A glutamate on a helix of tRNA 2-thiouridine synthesizing protein E, from Paucidesulfovibrio, lay at the heart of this binding site, where all three CDR loops of a starting nanobody converged. Every structure and every effect on binding described here came from computation, not experiment.

Target sequence: MATVEFNGKSFEVDEDGFLQSFDGWNPDWVEYVKEQEGIAEITDDHQKVIEFLQDYYKKNGIAPMVRILSKVTGFKLKQIYELFPSGPGKGACKMAGLPKPTGCV

Starting nanobody, numbered sequentially rather than by an antibody scheme: QVQLQESGGGLVQSGGSLRLSCAASRNISSLNSVGWYRQAPGNQRELVASIMSLGWEFYVDSVKGRFTISRDIAENTVYLQMNSLNPEDTAVYYCKGRLYSGLTIEDYWGKGTQVTVSS

Co-folded model of the target and the binder:
């Protein structure tokens, strides 16, 4: 169990840097992960992915499979990597505040 | 389905302020997000700010610290407070609502409101 400090906020994270609980998410977490990923600016496409991931997680209690993420957002895996350099799991699901996923590789 | 209507645009001098309104035909809090987009002549439409159901207020870098998005649930209205305006902010501003329903994304757009910032 570790703590990340960013913009005067504290975040509890696991060994891989994911939030321990989705309830710990706030917008400063997005800015933190943006910097870790080296993303220059969050775009509408980034927001679309994050919004869907959070909506899906709230309704289902787990992250969506990549196949589902791609179908709903319209982004193929390559495009997801362009938006989130570490991919759908370590990039997108992490930024969305989901715990380390079993389905969102 | 949701109908969105923008208002509050107009002409303002550089350094001035405007407040845009986006009135919804039904409960605005039922949408997953509501955002403001803008399009200047000859440019592509771009995201300006949005507010998600979880309270994430997102702003593009060019407007951070100057623009504030908010909502009034009783009036089913989302606002964009625009301060310290400059001529580069001149554009048609559009309100967009988004709803996720199962595996479907539904986007609802307003007709837009003109904002003109004179030097």
């Amino acid at each position: 169990m570790a703590t990340v400090e960013f913009n005067g906020k504290s975040f509890e994270v696991d060994e891989d840097g994911f939030l321990q609980s989705f309830d710990g998410w706030n917008p400063d977490w997005v800015e933190y992960v943006k910097e870790q990923e080296g993303i220059a600016e969050i775009t509408d496409d980034h927001q679309k992915v994050i919004e869907f991931l959070q909506d899906y997680y709230k309704k289902n209690g787990i992250a969506p499979m990549v196949r589902i993420l791609s179908k709903v957002t319209g982004f193929k895996l390559k495009q997801i990597y362009e938006l989130f350099p570490s991919g759908p799991g370590k990039g997108a699901c992490k930024m969305a505040g989901l715990p380390k996923p079993t389905g969102c590789v | 389905q949701v109908q969105l209507q923008e208002s509050g645009g107009g002409l303002v001098q550089s350094g001035g302020s405007l407040r845009l309104s986006c009135a919804a035909s039904r409960n605005i809090s039922s949408l997953n997000s509501v955002g403001w987009y803008r399009q200047a002549p000859g440019n592509q439409r771009e995201l300006v700010a949005s507010i998600m159901s979880l309270g994430w207020e997102f702003y593009v870098d060019s407007v951070k610290g100057r623009f504030t998005i908010s909502r009034d649930i009783a009036e089913n209205t989302v606002y964009l407070q625009m301060n310290s305006l400059n001529p580069e902010d001149t554009a048609v501003y559009y309100c967009k609502g988004r709803l996720y329903s199962g595996l479907t994304i539904e986007d609802y757009w307003g007709k837009g409101t003109q904002v003109t910032v004179s030097s």

That glutamate was the target's Glu51, with Asp44, Gln47, Lys48 and Asp55 nearby. Target residues Phe22, Trp25, Pro27 and Val30 offered nonpolar surface to CDR2, while Phe52 and Val72 did so for CDR3. Each design was compared with the baseline, the best design up to that point.

The first design carried Phe58Asn in CDR2, and of the two, baseline and variant, the variant was the better predicted binder. Phenylalanine had only rested against the target's Ile42. Asparagine kept that contact and added a hydrogen bond to the target's Gln47, suggesting that a small amide suited this partly polar spot. It became the baseline.

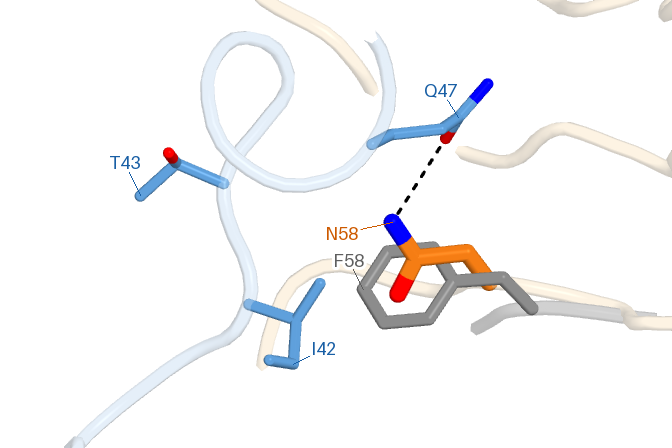
Phe58Asn beside target Ile42 and Gln47, with the old side chain gray, the new one orange and target residues blue. Each close-up shows one of several predicted models, with close polar atoms joined by dashes; the text counts only contacts that most of the models share.

Given Tyr100Phe in CDR3, the next design was expected to surpass the baseline. Removing the hydroxyl cost hydrogen bonds to the target's Glu51 and Lys48 backbone, and a contact with Val72 lapsed, but the ring still lay against Glu51, Phe52 and Asp55. The contacts alone did not explain the gain, though a buried hydroxyl may not repay the cost of shedding its water. Phe100 was carried forward.

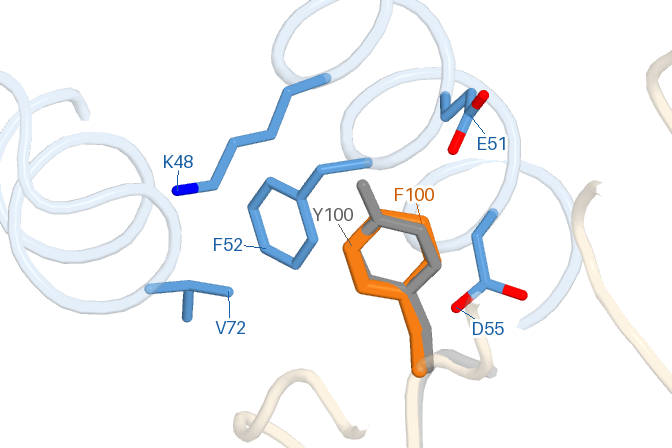
Tyr100Phe among target Lys48, Glu51, Phe52, Asp55 and Val72.

Together, Ser50Thr and Trp56Tyr in CDR2 and Phe100Gly in CDR3 were expected to weaken the complex greatly. No reliable binding geometry emerged, so new contacts could not be read. Losing the whole ring at position 100 was a plausible cause, but the three mutations could not be separated.

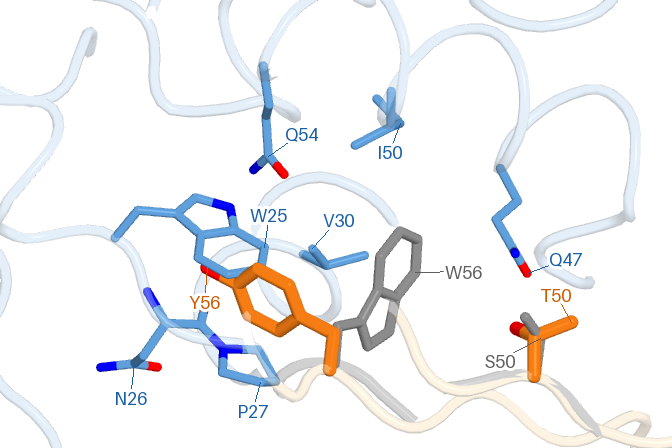
Trp56Tyr and Ser50Thr laid onto the earlier design's pose, near target Trp25, Pro27, Val30 and Gln47.

By the model's reckoning, the Ser53Asn design bound about as well as the baseline. This CDR2 serine had only grazed the target's Lys58, and asparagine found no lasting partner, so the position seemed to contribute little. The baseline kept serine.

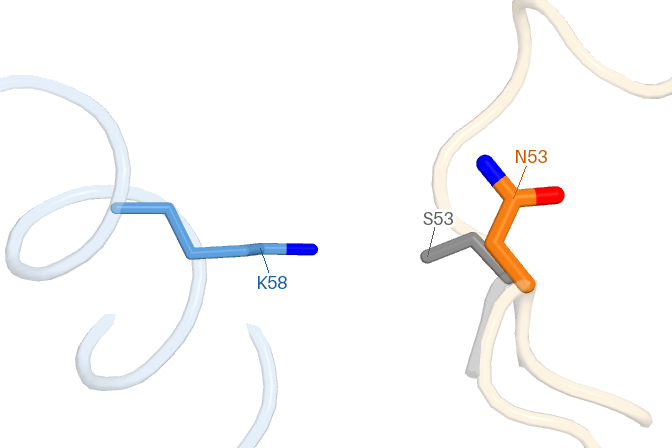
Ser53Asn near target Lys58.

The Ser50Tyr mutation sharply reduced predicted affinity. Serine had hydrogen-bonded to the target's Gln47, whereas tyrosine merely pressed against it. The nanobody's Met52 and Asn58 also lost their links to that glutamine, as though the ring had crowded its neighbours.

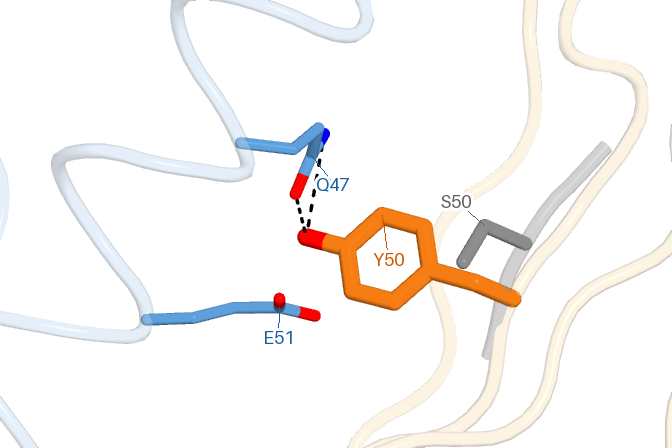
Ser50Tyr with target Gln47 and Glu51.

A design combining Asn32His in CDR1, Asn58Tyr in CDR2 and Ile105Asp in CDR3 seemed, in the model, to hurt binding badly. Histidine kept the hydrogen bond to the target's Asp55. Tyrosine held the target's Ile42 as Asn58 did in this baseline, by packing and a bond to its backbone, but dropped Gln47. Aspartate traded contact with the target's Val72 for a salt bridge to Lys48. That new charge pair evidently did not offset the combined losses.

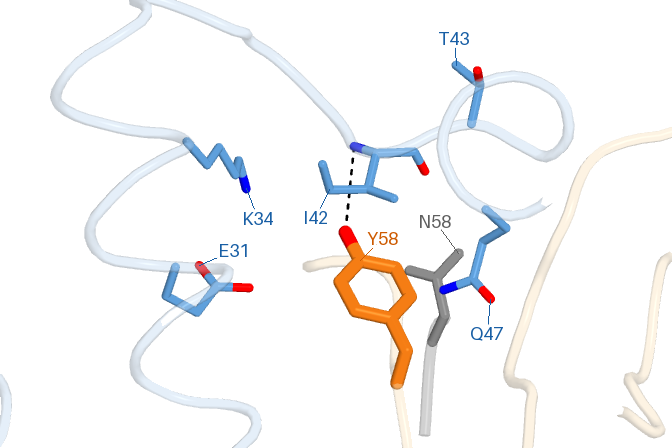
Asn58Tyr near target Glu31, Lys34, Ile42 and Gln47.

Between the baseline and a design with Asn32Thr, Leu54Met and Leu103Val, one in each CDR, the baseline was the better predicted binder. Threonine gave up the hydrogen bond to the target's Asp55 and leaned on Glu51. Methionine kept the target's Phe22 and Trp25 and reached Lys58, while valine still touched Val72. With so much preserved, the contacts singled out no cause.

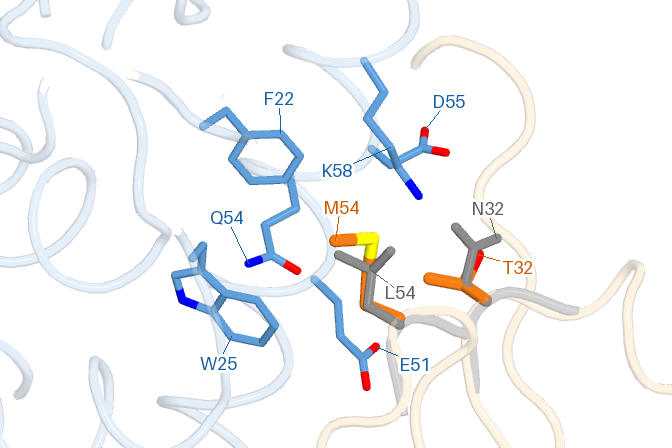
Leu54Met and Asn32Thr with target Phe22, Trp25, Glu51, Asp55 and Lys58.

With Arg98Ala in CDR3, the design was expected to fall far short of the baseline. Arginine had formed salt bridges to both Asp44 and Glu51 of the target while lying along Lys48. Alanine reached none of them, which pointed to a need for a long, positive side chain between the two acids.

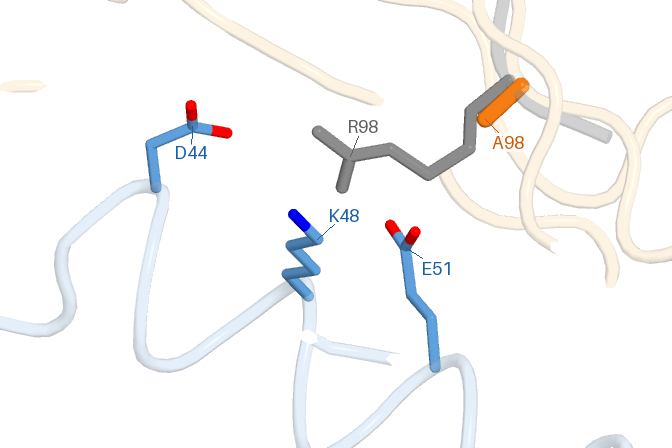
Arg98Ala facing target Asp44, Lys48 and Glu51.

Ser50Met, Phe100Leu and Leu103Ile, made together, were predicted to weaken the complex. Methionine replaced the hydrogen bond to the target's Gln47 with a glancing touch. Leucine at 100 lost the target's Phe52 and the main-chain bond to Lys59, while isoleucine at 103 kept Val72. Either of the first two changes could have been costly.

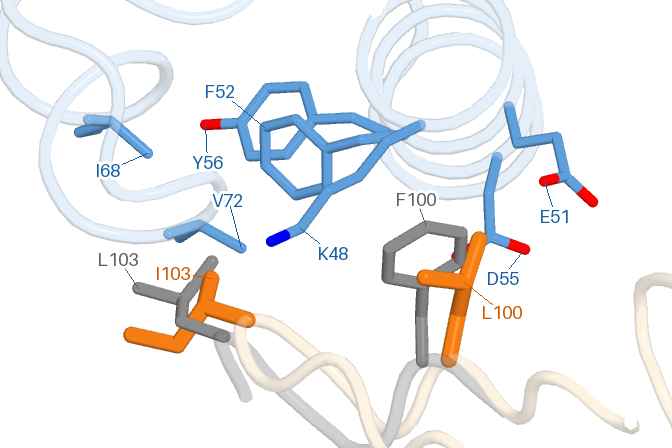
Phe100Leu and Leu103Ile near target Glu51, Phe52, Asp55 and Val72.

The model rated the Ser33Lys design a much weaker binder than the baseline. This CDR1 serine had hydrogen-bonded to the target's Glu51. Lysine gave that up, forming a salt bridge to Asp44 and a hydrogen bond to Gln47, and the nanobody's Asn58 lost both its hydrogen bonds. A positive charge looks attractive near acids, but this one apparently disturbed an existing network.

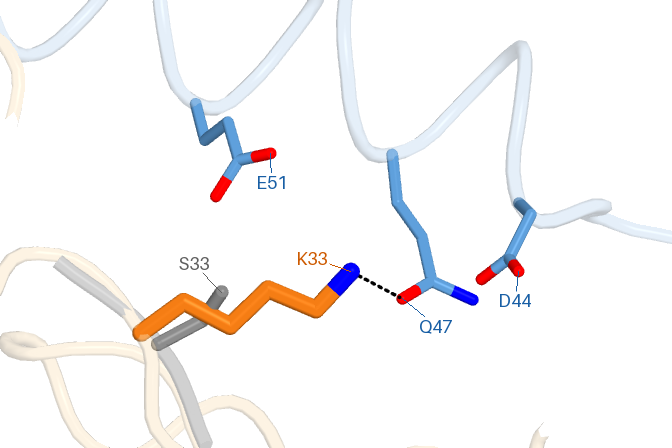
Ser33Lys with target Asp44, Gln47 and Glu51.

The Ser50Leu mutation lowered predicted affinity. Like tyrosine, leucine could touch the target's Gln47 but made no hydrogen bond to it, and the nanobody's Met52 shifted from the target's Gln47 and Glu51 toward Trp25. Position 50 again appeared to need something small and polar.

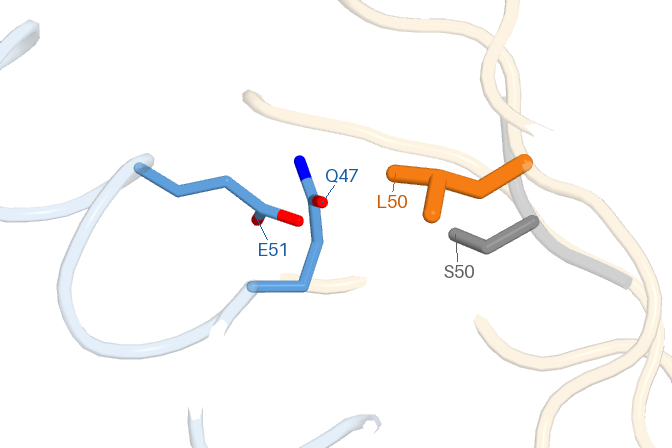
Ser50Leu with target Gln47 and Glu51.

Ser50Thr, Ser53Gly and Leu103Glu jointly appeared to impair modelled binding. Threonine preserved the hydrogen bond to the target's Gln47, and glycine removed only a marginal contact. Glutamate left the target's Val72 for a salt bridge with Lys71. Exchanging nonpolar contact for a charge pair may have been a poor bargain, although no design tested it alone.

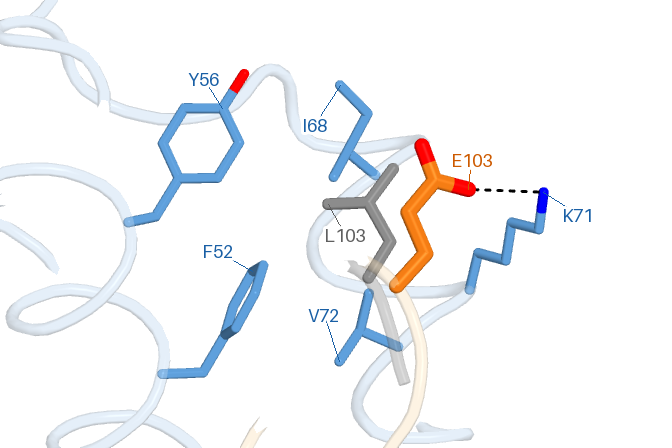
Leu103Glu near target Phe52, Lys71 and Val72.

Set against an Asn58Asp design, the baseline was by far the better predicted binder. Aspartate still touched the target's Ile42 and bonded to Gln47, but lost the hydrogen bond to the Ile42 backbone. Although nearly identical to asparagine in shape, it lacks the amide's hydrogen donor, and its charge was probably unwelcome near the target's Glu41 and Asp44.

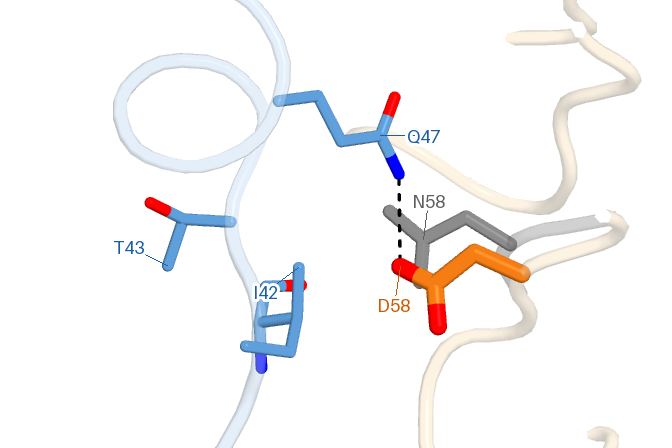
Asn58Asp beside target Ile42, Thr43 and Gln47.

Given Leu103Ile alone, the design was expected to roughly equal the baseline, which stayed in place. Both isomers met the target's Val72, so the exact branching seemed unimportant. This suggested that the earlier loss with Ser50Met and Phe100Leu owed more to those two mutations.

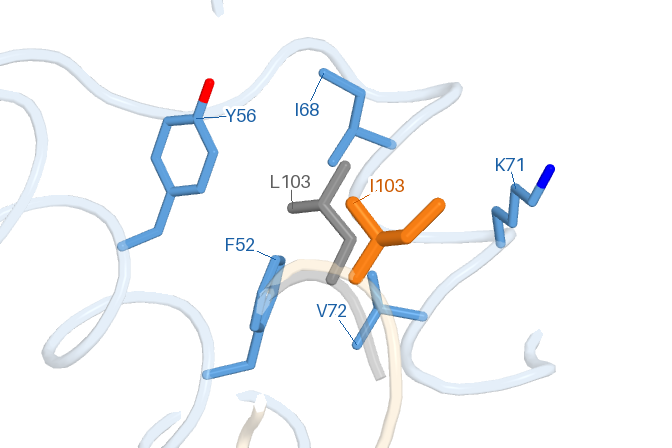
Leu103Ile near target Phe52, Ile68 and Val72.

Asn58Gly was expected to weaken the complex. Without a side chain, the position lost its hold on the target's Ile42 and Gln47. The penalty was smaller than with aspartate, hinting that a misplaced charge cost more here than an empty space.

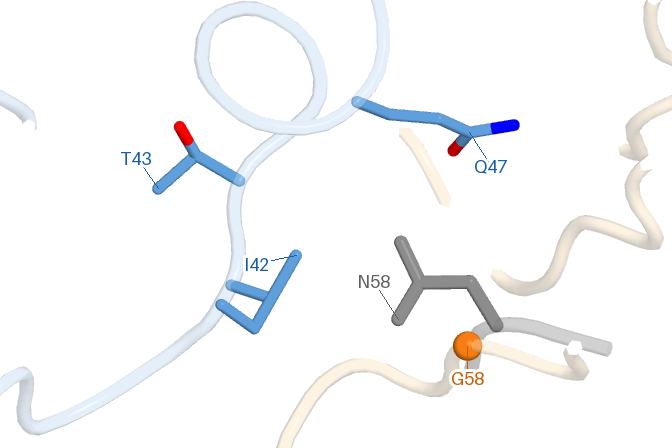
Asn58Gly beside target Ile42, Thr43 and Gln47.

As modelled, the Ser33Arg design bound more weakly than the baseline. In place of serine's hydrogen bond, arginine formed salt bridges to the target's Asp44 and Glu51 and bonded to Gln47. However, the nanobody's Arg98 lost Asp44, and its Asn58 lost the bond to the Ile42 backbone. Like lysine, the newcomer seemed to compete for space and partners already in use.

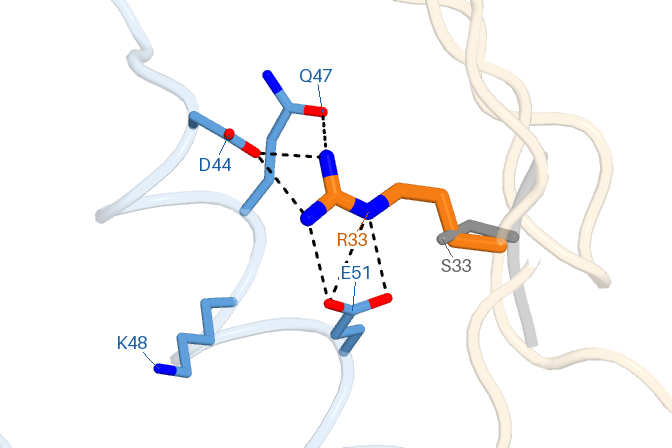
Ser33Arg with target Asp44, Gln47, Lys48 and Glu51.

The combination of Asn32Ser, Trp56Tyr and Asp107Glu, one mutation per CDR, enhanced predicted affinity. Serine moved the hydrogen bond at position 32 from the target's Asp55 to Glu51. Tyrosine gave up the target's Trp25, Gln47 and Ile50, kept Pro27, Val30 and Ile42, and added a hydrogen bond to Glu31. Glutamate, replacing an aspartate with no steady partner, came near the target's like-charged Asp44, hardly an obvious benefit. No mutation could be credited alone, but all three were kept, and Trp56Tyr was evidently tolerable in different company.

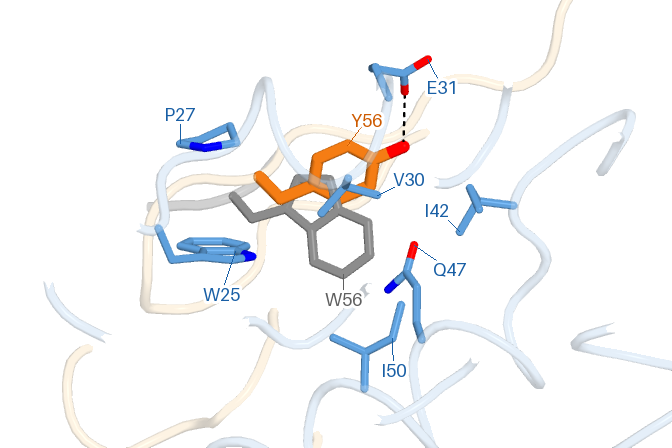
Trp56Tyr among target Trp25, Pro27, Val30, Glu31 and Ile42.

That design was the best overall. Carrying Asn32Ser, Trp56Tyr, Phe58Asn, Tyr100Phe and Asp107Glu, it had a confidently modelled interface and was predicted to bind far better than the starting nanobody.

Final sequence: QVQLQESGGGLVQSGGSLRLSCAASRNISSLSSVGWYRQAPGNQRELVASIMSLGYENYVDSVKGRFTISRDIAENTVYLQMNSLNPEDTAVYYCKGRLFSGLTIEEYWGKGTQVTVSS

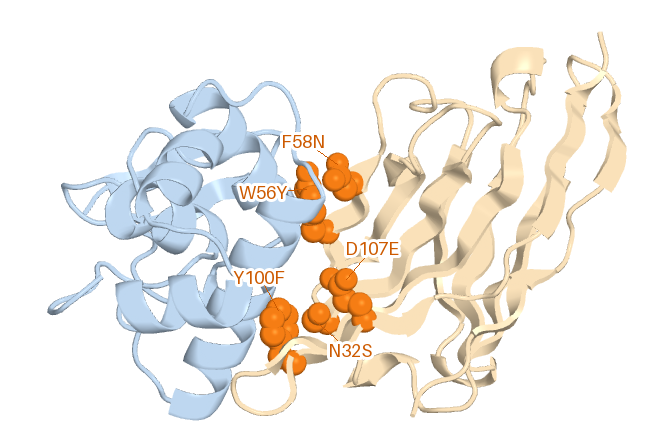
The final complex, with the target pale blue, the nanobody pale orange and side chains that differ from the start as orange spheres.

Against this target, the predictions favored a compact polar centre with nonpolar flanks. At the centre, the nanobody's Arg98 bridged the target's Asp44 and Glu51, small serines at 33 and 50 bonded to Glu51 and Gln47, and a neutral amide at 58 linked Ile42 and Gln47. On one flank, they favored phenylalanine at 100 against the target's Phe52, with leucine or isoleucine at 103 on Val72. On the other, the best design placed Leu54 on the target's Phe22 and Trp25 and an aromatic ring at 56 over Pro27 and Val30, though neither position was tested alone. The predictions disfavored bulk at nanobody position 50, long positive side chains at 33, an acid or glycine at 58 and truncation of Arg98. New salt bridges were no guarantee of better predicted binding when they displaced existing contacts.